# Mutating a nanobody against ribosomal protein bS6

A tryptophan on a β-strand, with an arginine close by, marked the site on small ribosomal subunit protein bS6 from Candidatus Cloacimonadota that this nanobody was modelled against. Nothing was measured in a laboratory: all structures and outcomes were computed.

Target sequence: MENKTERNAMKKFYESMIIIKPLSEEETNQTIETVKNFLTEREAEIDNVNVWGLRRLAYEIEKQADGYYVILYFTLEPNHIKALENFYRLNENIIRFNVIKKDKK

Starting nanobody: QVQLQESGGGLVQPGGSLRLSCAASGFTGSFAIMGWFRQAPGKEREFVAASVGGGLLTNYADSVKGRFTISTDNAKNTVYLQMNSLNSGDTAVYYCAAATSFTLNLDRRGNYDYWGQGTQVTVSS

Co-folded model of the target and the binder:
């Protein structure tokens, strides 16, 4: 059964917050770099990476009282979002995350 | 068209409690931030509380810490404000606000894209 409308996969704009557990500066930067590489390997365009840094959590997560907050701004084909979320979930250094789809840049 | 609608305001005695709700309509995504501001007579609108990323980070004005709790029902695009131990200084119109982008300056009104019409909370002895 063929779809009458064929459209190129369209990239959408996303903002994603990740919380990294407290680690060394080198390990933190490496974690950020692996996320960026995951995105670029899927043809994402990363507009910005905004480091909010270490902050006290509202409640403990995985026995951490603090978390290292990073906001990524990127375009990505929507069909890669589930894979991104699974990638976040499997990364032992990322304790929490959110992905916000933007209707406009 | 995005609309924010507050409810739950009213008259309450000192020491009492109220729970405010704010439901969003006309928006199919998730907001990056939902929060509350208030404006007392003769004063500027001031920050009360915000929930970032559906509760990943919460922040409170010093005057309400320990007495107020912000929470969200992300499936309904709804934010709540539980207000306990109310005093006359809490009398104000309370406004719901929402932002579509993450930002650190949660207390800046200019960072919020949508606003409700407000609900009156009056604490009278």
């Amino acid at each position: 059964m063929e779809n009458k409308t064929e459209r190129n996969a369209m990239k959408k704009f996303y903002e994603s917050m990740i919380i990294i557990k407290p680690l060394s500066e080198e390990e933190t930067n490496q974690t950020i770099e692996t996320v960026k590489n995951f995105l670029t390997e899927r043809e994402a365009e990363i507009d910005n990476v905004n480091v909010w840094g270490l902050r006290r959590l509202a409640y403990e997560i995985e026995k951490q009282a603090d978390g290292y907050y990073v906001i990524l701004y990127f375009t990505l084909e929507p069909n890669h979002i589930k894979a991104l979320e699974n990638f976040y979930r499997l990364n032992e250094n990322i304790i929490r995350f959110n992905v916000i789809k933007k209707d406009k840049k | 068209q995005v609309q924010l609608q507050e409810s739950g305001g009213g008259l309450v005695q000192p020491g009492g409690s109220l729970r405010l709700s704010c439901a969003a309509s006309g928006f199919t995504g998730s907001f990056a931030i939902m929060g509350w501001f208030r404006q007392a007579p003769g004063k500027e609108r001031e920050f009360v509380a915000a929930s970032v990323g559906g509760g990943l980070l919460t922040n409170y004005a010093d005057s309400v810490k320990g007495r107020f709790t912000i929470s969200t029902d992300n499936a309904k695009n709804t934010v709540y404000l539980q207000m306990n131990s109310l005093n006359s200084g809490d009398t104000a119109v309370y406004y719901c606000a929402a932002a579509t982008s993450f930002t650190l300056n949660l207390d800046r009104r200019g960072n919020y894209d949508y606003w409700g019409q407000g609900t009156q909370v009056t604490v009278s002895s």

Numbering runs sequentially along each chain and follows no antibody scheme. The nanobody met the target through CDR2, near target M17, Y69 and R96, and CDR3, near target E15, W52 and K102. Each variant was built from the best design so far, the incumbent, and compared with it. All mutations were in the nanobody.

## A to P at position 32 and S to Q at position 101

In CDR1, A32 only grazed target I100, while S101 in CDR3 hydrogen-bonded to target E15 and K102. The variant was a far poorer predicted binder, and no reliable complex emerged. Glutamine may have been too long for serine's bonds, or proline may have distorted CDR1.

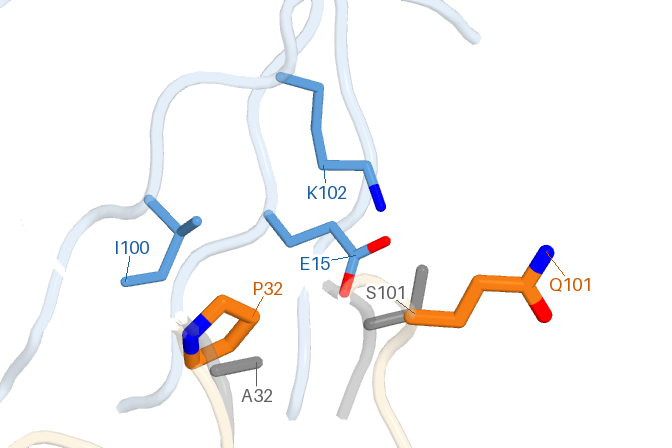
A to P at position 32 and S to Q at position 101 near target E15, I100 and K102, with old side chains gray, new ones orange and target residues blue. Each close-up shows one of several predicted models, with close polar atoms joined by dashes; the text counts only contacts that most of the models share.

## L to I at position 56

Nanobody L56, in CDR2, rested against target M17, I19, R96 and F97, and its backbone hydrogen-bonded to target Y69. The predicted effect was strongly negative, leaving the binding mode uncertain. Isoleucine is as hydrophobic as leucine but branches closer to the backbone, which perhaps did not suit this loop.

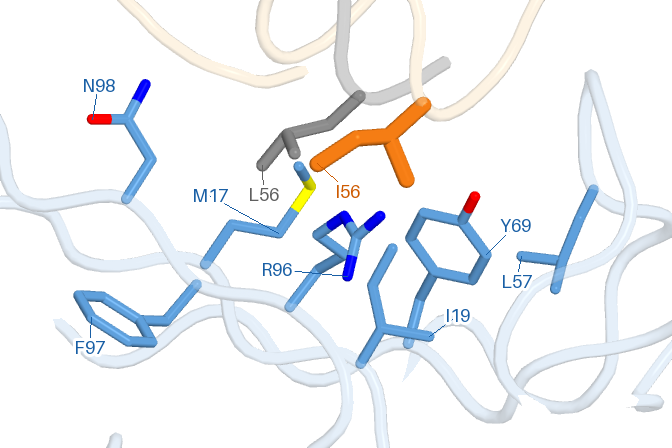
L to I at position 56, with target M17, I19, Y69 and R96.

## F to K at position 102

The CDR3 residue F102 nestled among target E15, M17, W52, I71 and I100, with a backbone hydrogen bond to E15. Lysine was predicted to be very harmful, and the nanobody could not be placed with confidence. Despite the nearby glutamate, a flexible, charged chain was probably a poor substitute for a ring in this largely nonpolar pocket.

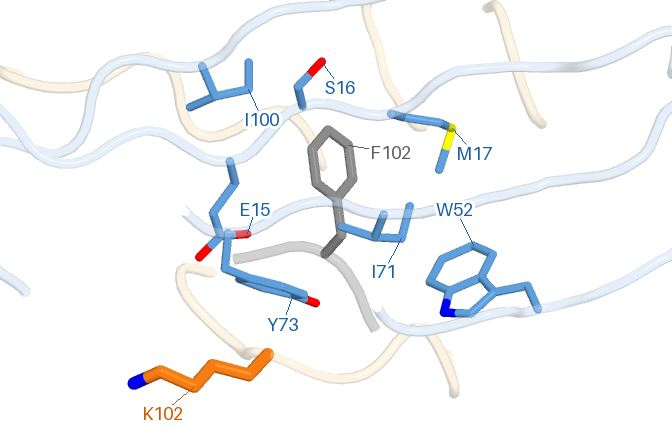
F to K at position 102, among target E15, M17, W52, I71 and I100.

## L to D at position 104

Farther along CDR3, L104 lay against target W52 and R55. This variant was a better predicted binder and replaced the starting design as incumbent. Aspartate kept the W52 contact, although nanobody V52 lost touch with target M17. A negative charge near target R55 plausibly helped, but this model showed no salt bridge.

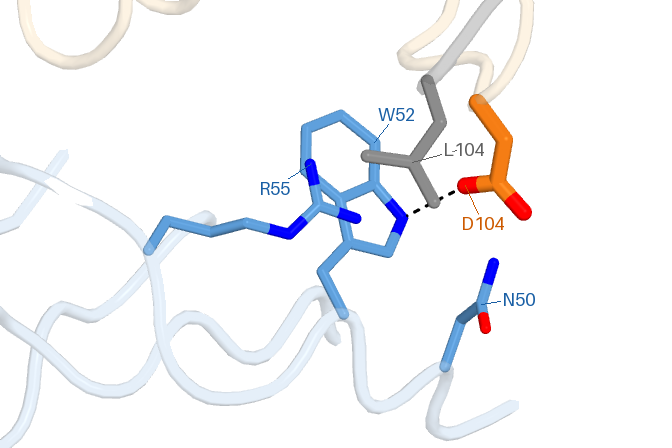
L to D at position 104, beside target W52 and R55.

## L to F at position 56 and T to G at position 100

In the incumbent, L56 touched target N98 as well as its earlier partners, and the backbone of T100 in CDR3 bonded to target K102. The predicted effect was negative, so neither mutation was kept. Phenylalanine left target M17, F97 and N98, reaching Y59 and I61 and gaining a backbone bond to A58. Glycine preserved the K102 bond. Lost packing or a looser CDR3 could have been responsible.

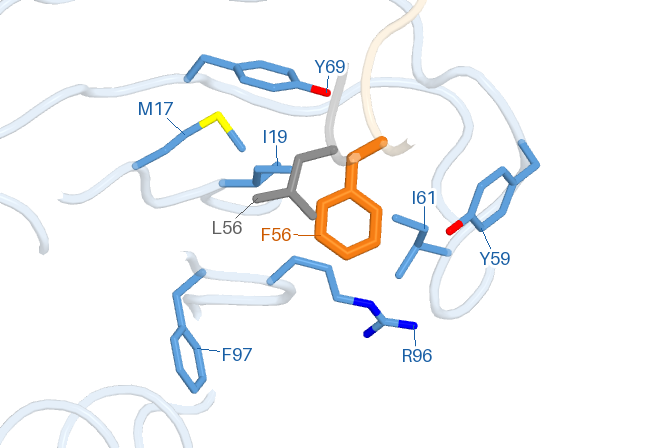
L to F at position 56, with target M17, I19, Y59 and I61.

## L to P at position 56 and T to V at position 103

Nanobody L56 still occupied the patch around target M17 and I19, whereas T103 in CDR3 merely brushed target W52. The pair was predicted to be very helpful and joined D104 in a new incumbent.

Proline sat against target L57, Y59 and I61, making a backbone-to-backbone hydrogen bond with target A58. Nanobody G54 gained a backbone bond to target R96, and nanobody L57 reached target R55. Valine remained peripheral. Proline may have stiffened CDR2 in a favorable shape, though neither mutation was tested alone.

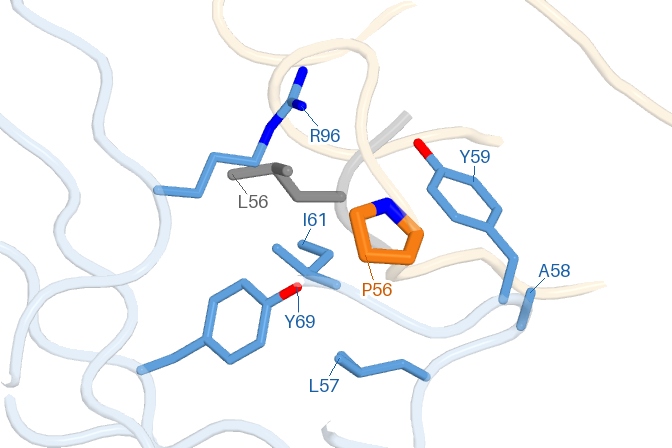
L to P at position 56, with target L57, A58, Y59 and I61.

## F to W at position 102

F102 now also touched target N98, and its backbone bonded to target Y73 as well as E15. Tryptophan made a much poorer predicted binder, with no dependable binding mode. The larger ring probably overfilled the pocket. Taken with the lysine result, this suggested that both size and nonpolar character mattered.

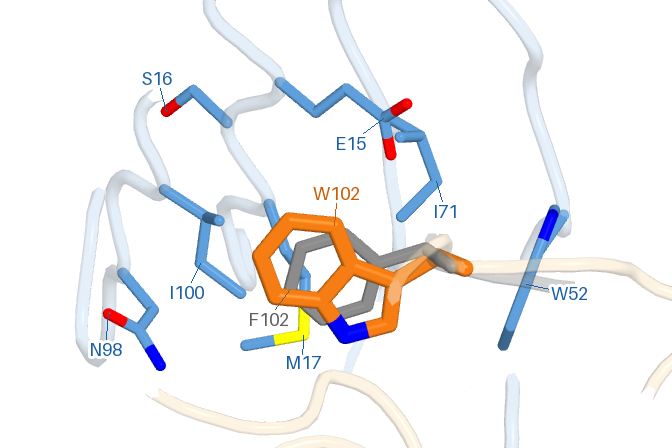
F to W at position 102, among target M17, W52, I71 and I100.

## P to L at position 56 and L to G at position 57

Nanobody P56 lay along the target loop containing Y59, and nanobody L57 leaned on target W52, R55 and Y69. Together the mutations were predicted to be very harmful, and the complex became uncertain. Removing both a rigid ring and a packing side chain may have left CDR2 too mobile.

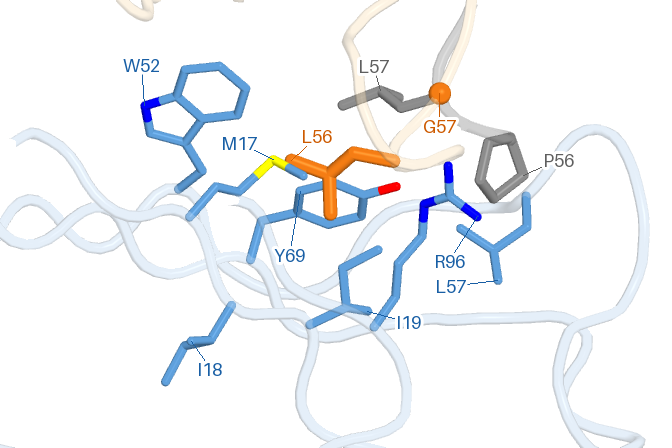
P to L at position 56 and L to G at position 57, near target M17, W52 and Y69.

## F to L at position 31 and G to A at position 53

F31 in CDR1 scarcely reached target I100, while the backbone of G53 in CDR2 hydrogen-bonded to target R96 and N98. The result was a poorer predicted binder. Leucine stayed marginal. Alanine touched target M17 and N98, but the backbone bonds from positions 53 and 54 disappeared. The methyl group may have displaced the turn, although the CDR1 mutation could have contributed.

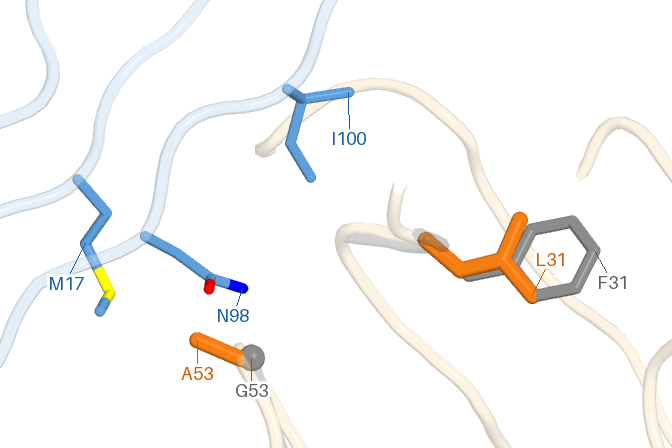
F to L at position 31 and G to A at position 53, with target M17, N98 and I100.

## G to M at position 55

Nanobody G55, in the same turn, made only glancing contact with target Y59 and R96. Methionine had a negative predicted effect. It filled the patch formed by target M17, I19, R96, F97 and N98, and neighboring residues gained contacts too. However, nanobody V52 left target W52, and nanobody L57 left target R55. The extra packing apparently did not repay the shift in CDR2.

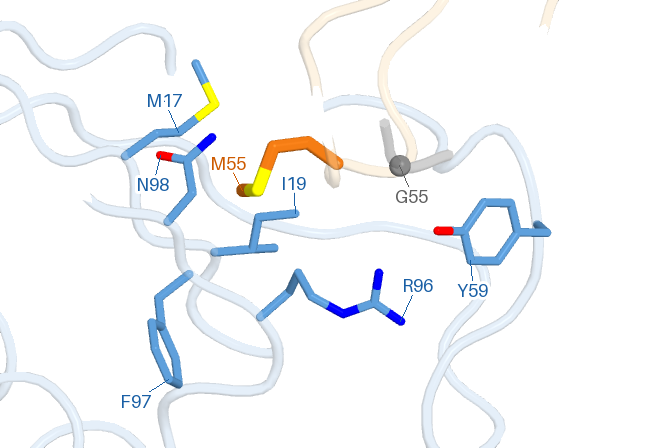
G to M at position 55, with target M17, I19, R96, F97 and N98.

## G to R at position 55

Arginine replaced the same glycine at the edge of target Y59 and R96. It was predicted to be severely harmful. Its positive charge sat close to target R96, nanobody G54 lost its bond to that residue, and nanobody L57 lost contact with target R55. Repulsion probably added to the cost of putting a side chain here.

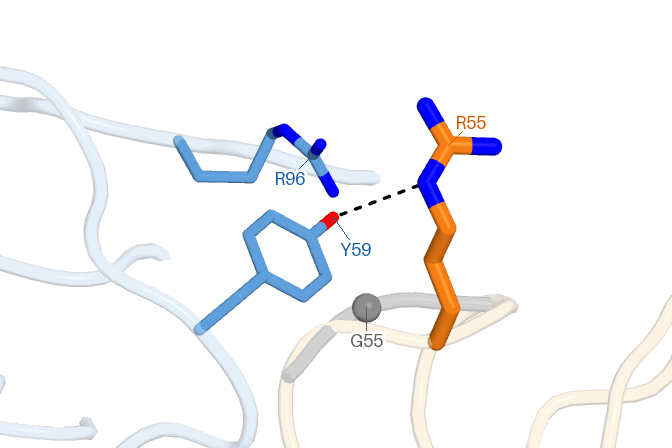
G to R at position 55, near target Y59 and R96.

## G to D at position 54 and G to Y at position 55

The backbone of nanobody G54 bonded to target R96, while G55 hardly touched the surface. This variant was a far poorer predicted binder. Tyrosine covered the same patch as methionine had and hydrogen-bonded to the backbone of target F97 and N98. Aspartate lost the R96 bond and only skimmed target Y59. The turn may have needed backbone angles that glycine adopts most easily.

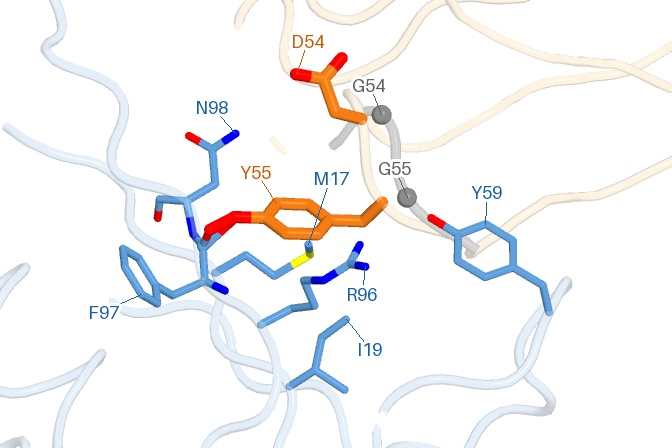
G to D at position 54 and G to Y at position 55, with target M17, Y59, R96, F97 and N98.

## G to T at position 53

Nanobody G53 held backbone bonds to target R96 and N98. The predicted effect of threonine was strongly negative. Both bonds vanished, leaving a faint contact with N98, although nanobody V52 and P56 picked up target M17 and I19, respectively. As in the alanine variant, a side chain seemed to prevent the backbone's close approach.

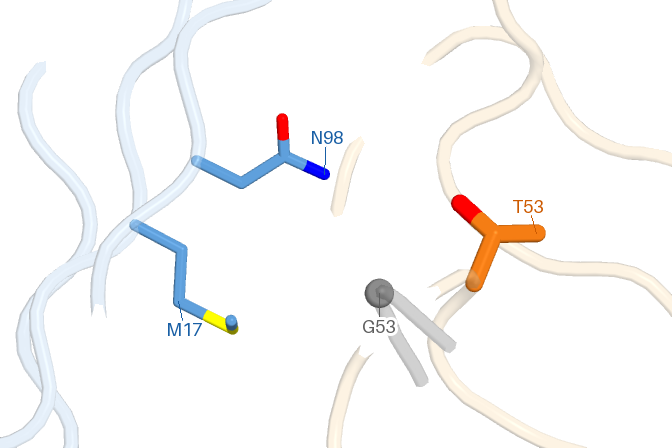
G to T at position 53, beside target M17 and N98.

## F to I at position 31 and L to F at position 57

Nanobody F31 sat at the fringe near target I100, and nanobody L57 fitted against target W52, R55 and Y69. The combination was predicted to be very harmful and gave no trustworthy complex. Phenylalanine may have crowded leucine's space, but an effect of isoleucine on CDR1 could not be excluded.

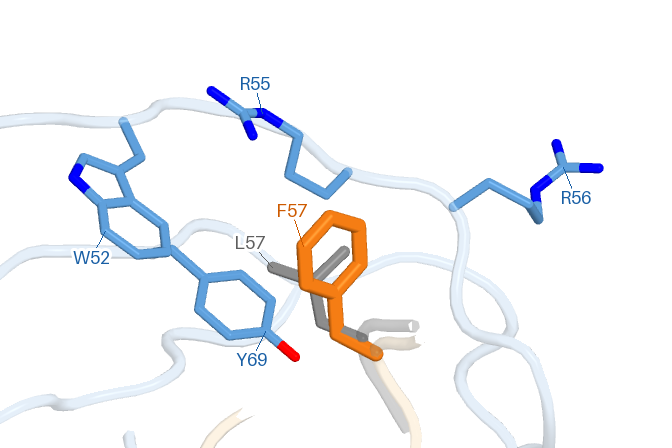
L to F at position 57, with target W52, R55 and Y69.

## D to E at position 104 and N to D at position 105

By now, nanobody D104 both touched target W52 and formed a salt bridge with target R55. Its neighbor N105 had no lasting target contact. The predicted effect was positive, and this variant became the incumbent. Glutamate kept both interactions, while D105 stayed off the target, so the contacts did not explain the gain. Longer reach or added negative charge might have helped.

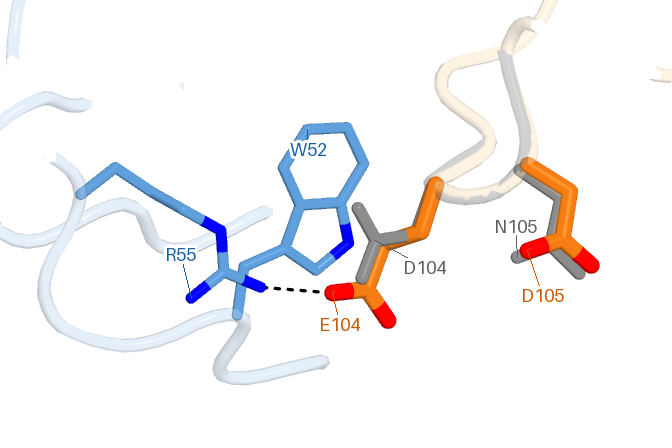
D to E at position 104 and N to D at position 105, near target W52 and R55.

## G to L at position 55 and P to E at position 56

Nanobody G55 lightly touched target Y59 and R96, and P56 rested on target L57, Y59 and I61. The variant was a much poorer predicted binder, with no convincing placement, and was discarded. It probably disturbed the turn while bringing a charge to a nonpolar surface.

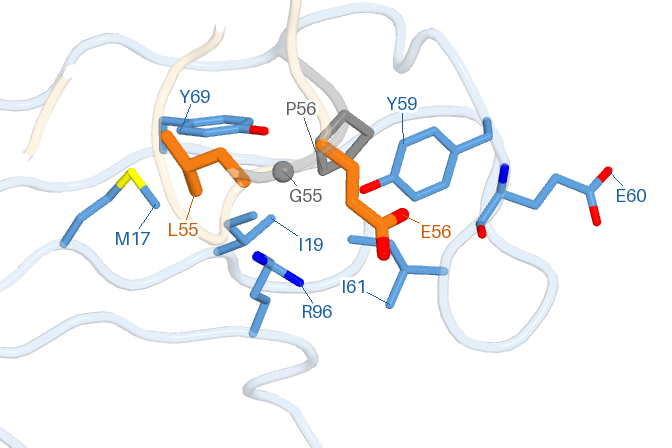
G to L at position 55 and P to E at position 56, with target M17, Y59, I61 and R96.

## What the target favored

The best design carried four changes from the start: L to P at position 56, T to V at position 103, L to E at position 104 and N to D at position 105. It was a far better predicted binder than the starting nanobody, with a confidently modelled interface.

Final nanobody: QVQLQESGGGLVQPGGSLRLSCAASGFTGSFAIMGWFRQAPGKEREFVAASVGGGPLTNYADSVKGRFTISTDNAKNTVYLQMNSLNSGDTAVYYCAAATSFVEDLDRRGNYDYWGQGTQVTVSS

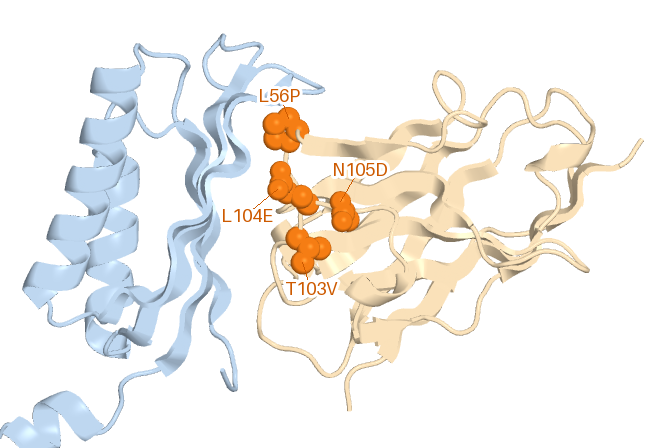
The final complex, with the target pale blue, the nanobody pale orange and side chains that differ from the start as orange spheres.

In CDR3, the predictions favored phenylalanine at position 102, in the pocket lined by target M17, W52, I71 and I100, and an acidic residue at 104, beside target W52 and R55. Small polar residues at 100 and 101 supplied hydrogen bonds to target K102 and, from 101, to E15.

In CDR2, they favored glycines at 53 to 55, letting the backbone bond to target R96 and N98. Proline at 56 lay against the target's Y59 loop, and leucine at 57 against target W52, R55 and Y69. The preferences at 54, 57 and 101, and for proline at 56, rested on paired mutations and were less certain.

The predictions argued against lysine or tryptophan at 102, isoleucine in place of leucine at 56, and side chains in the glycine turn, especially a positive one near target R96. Filling the patch around target M17 and I19 from that turn added contacts but weakened predicted binding.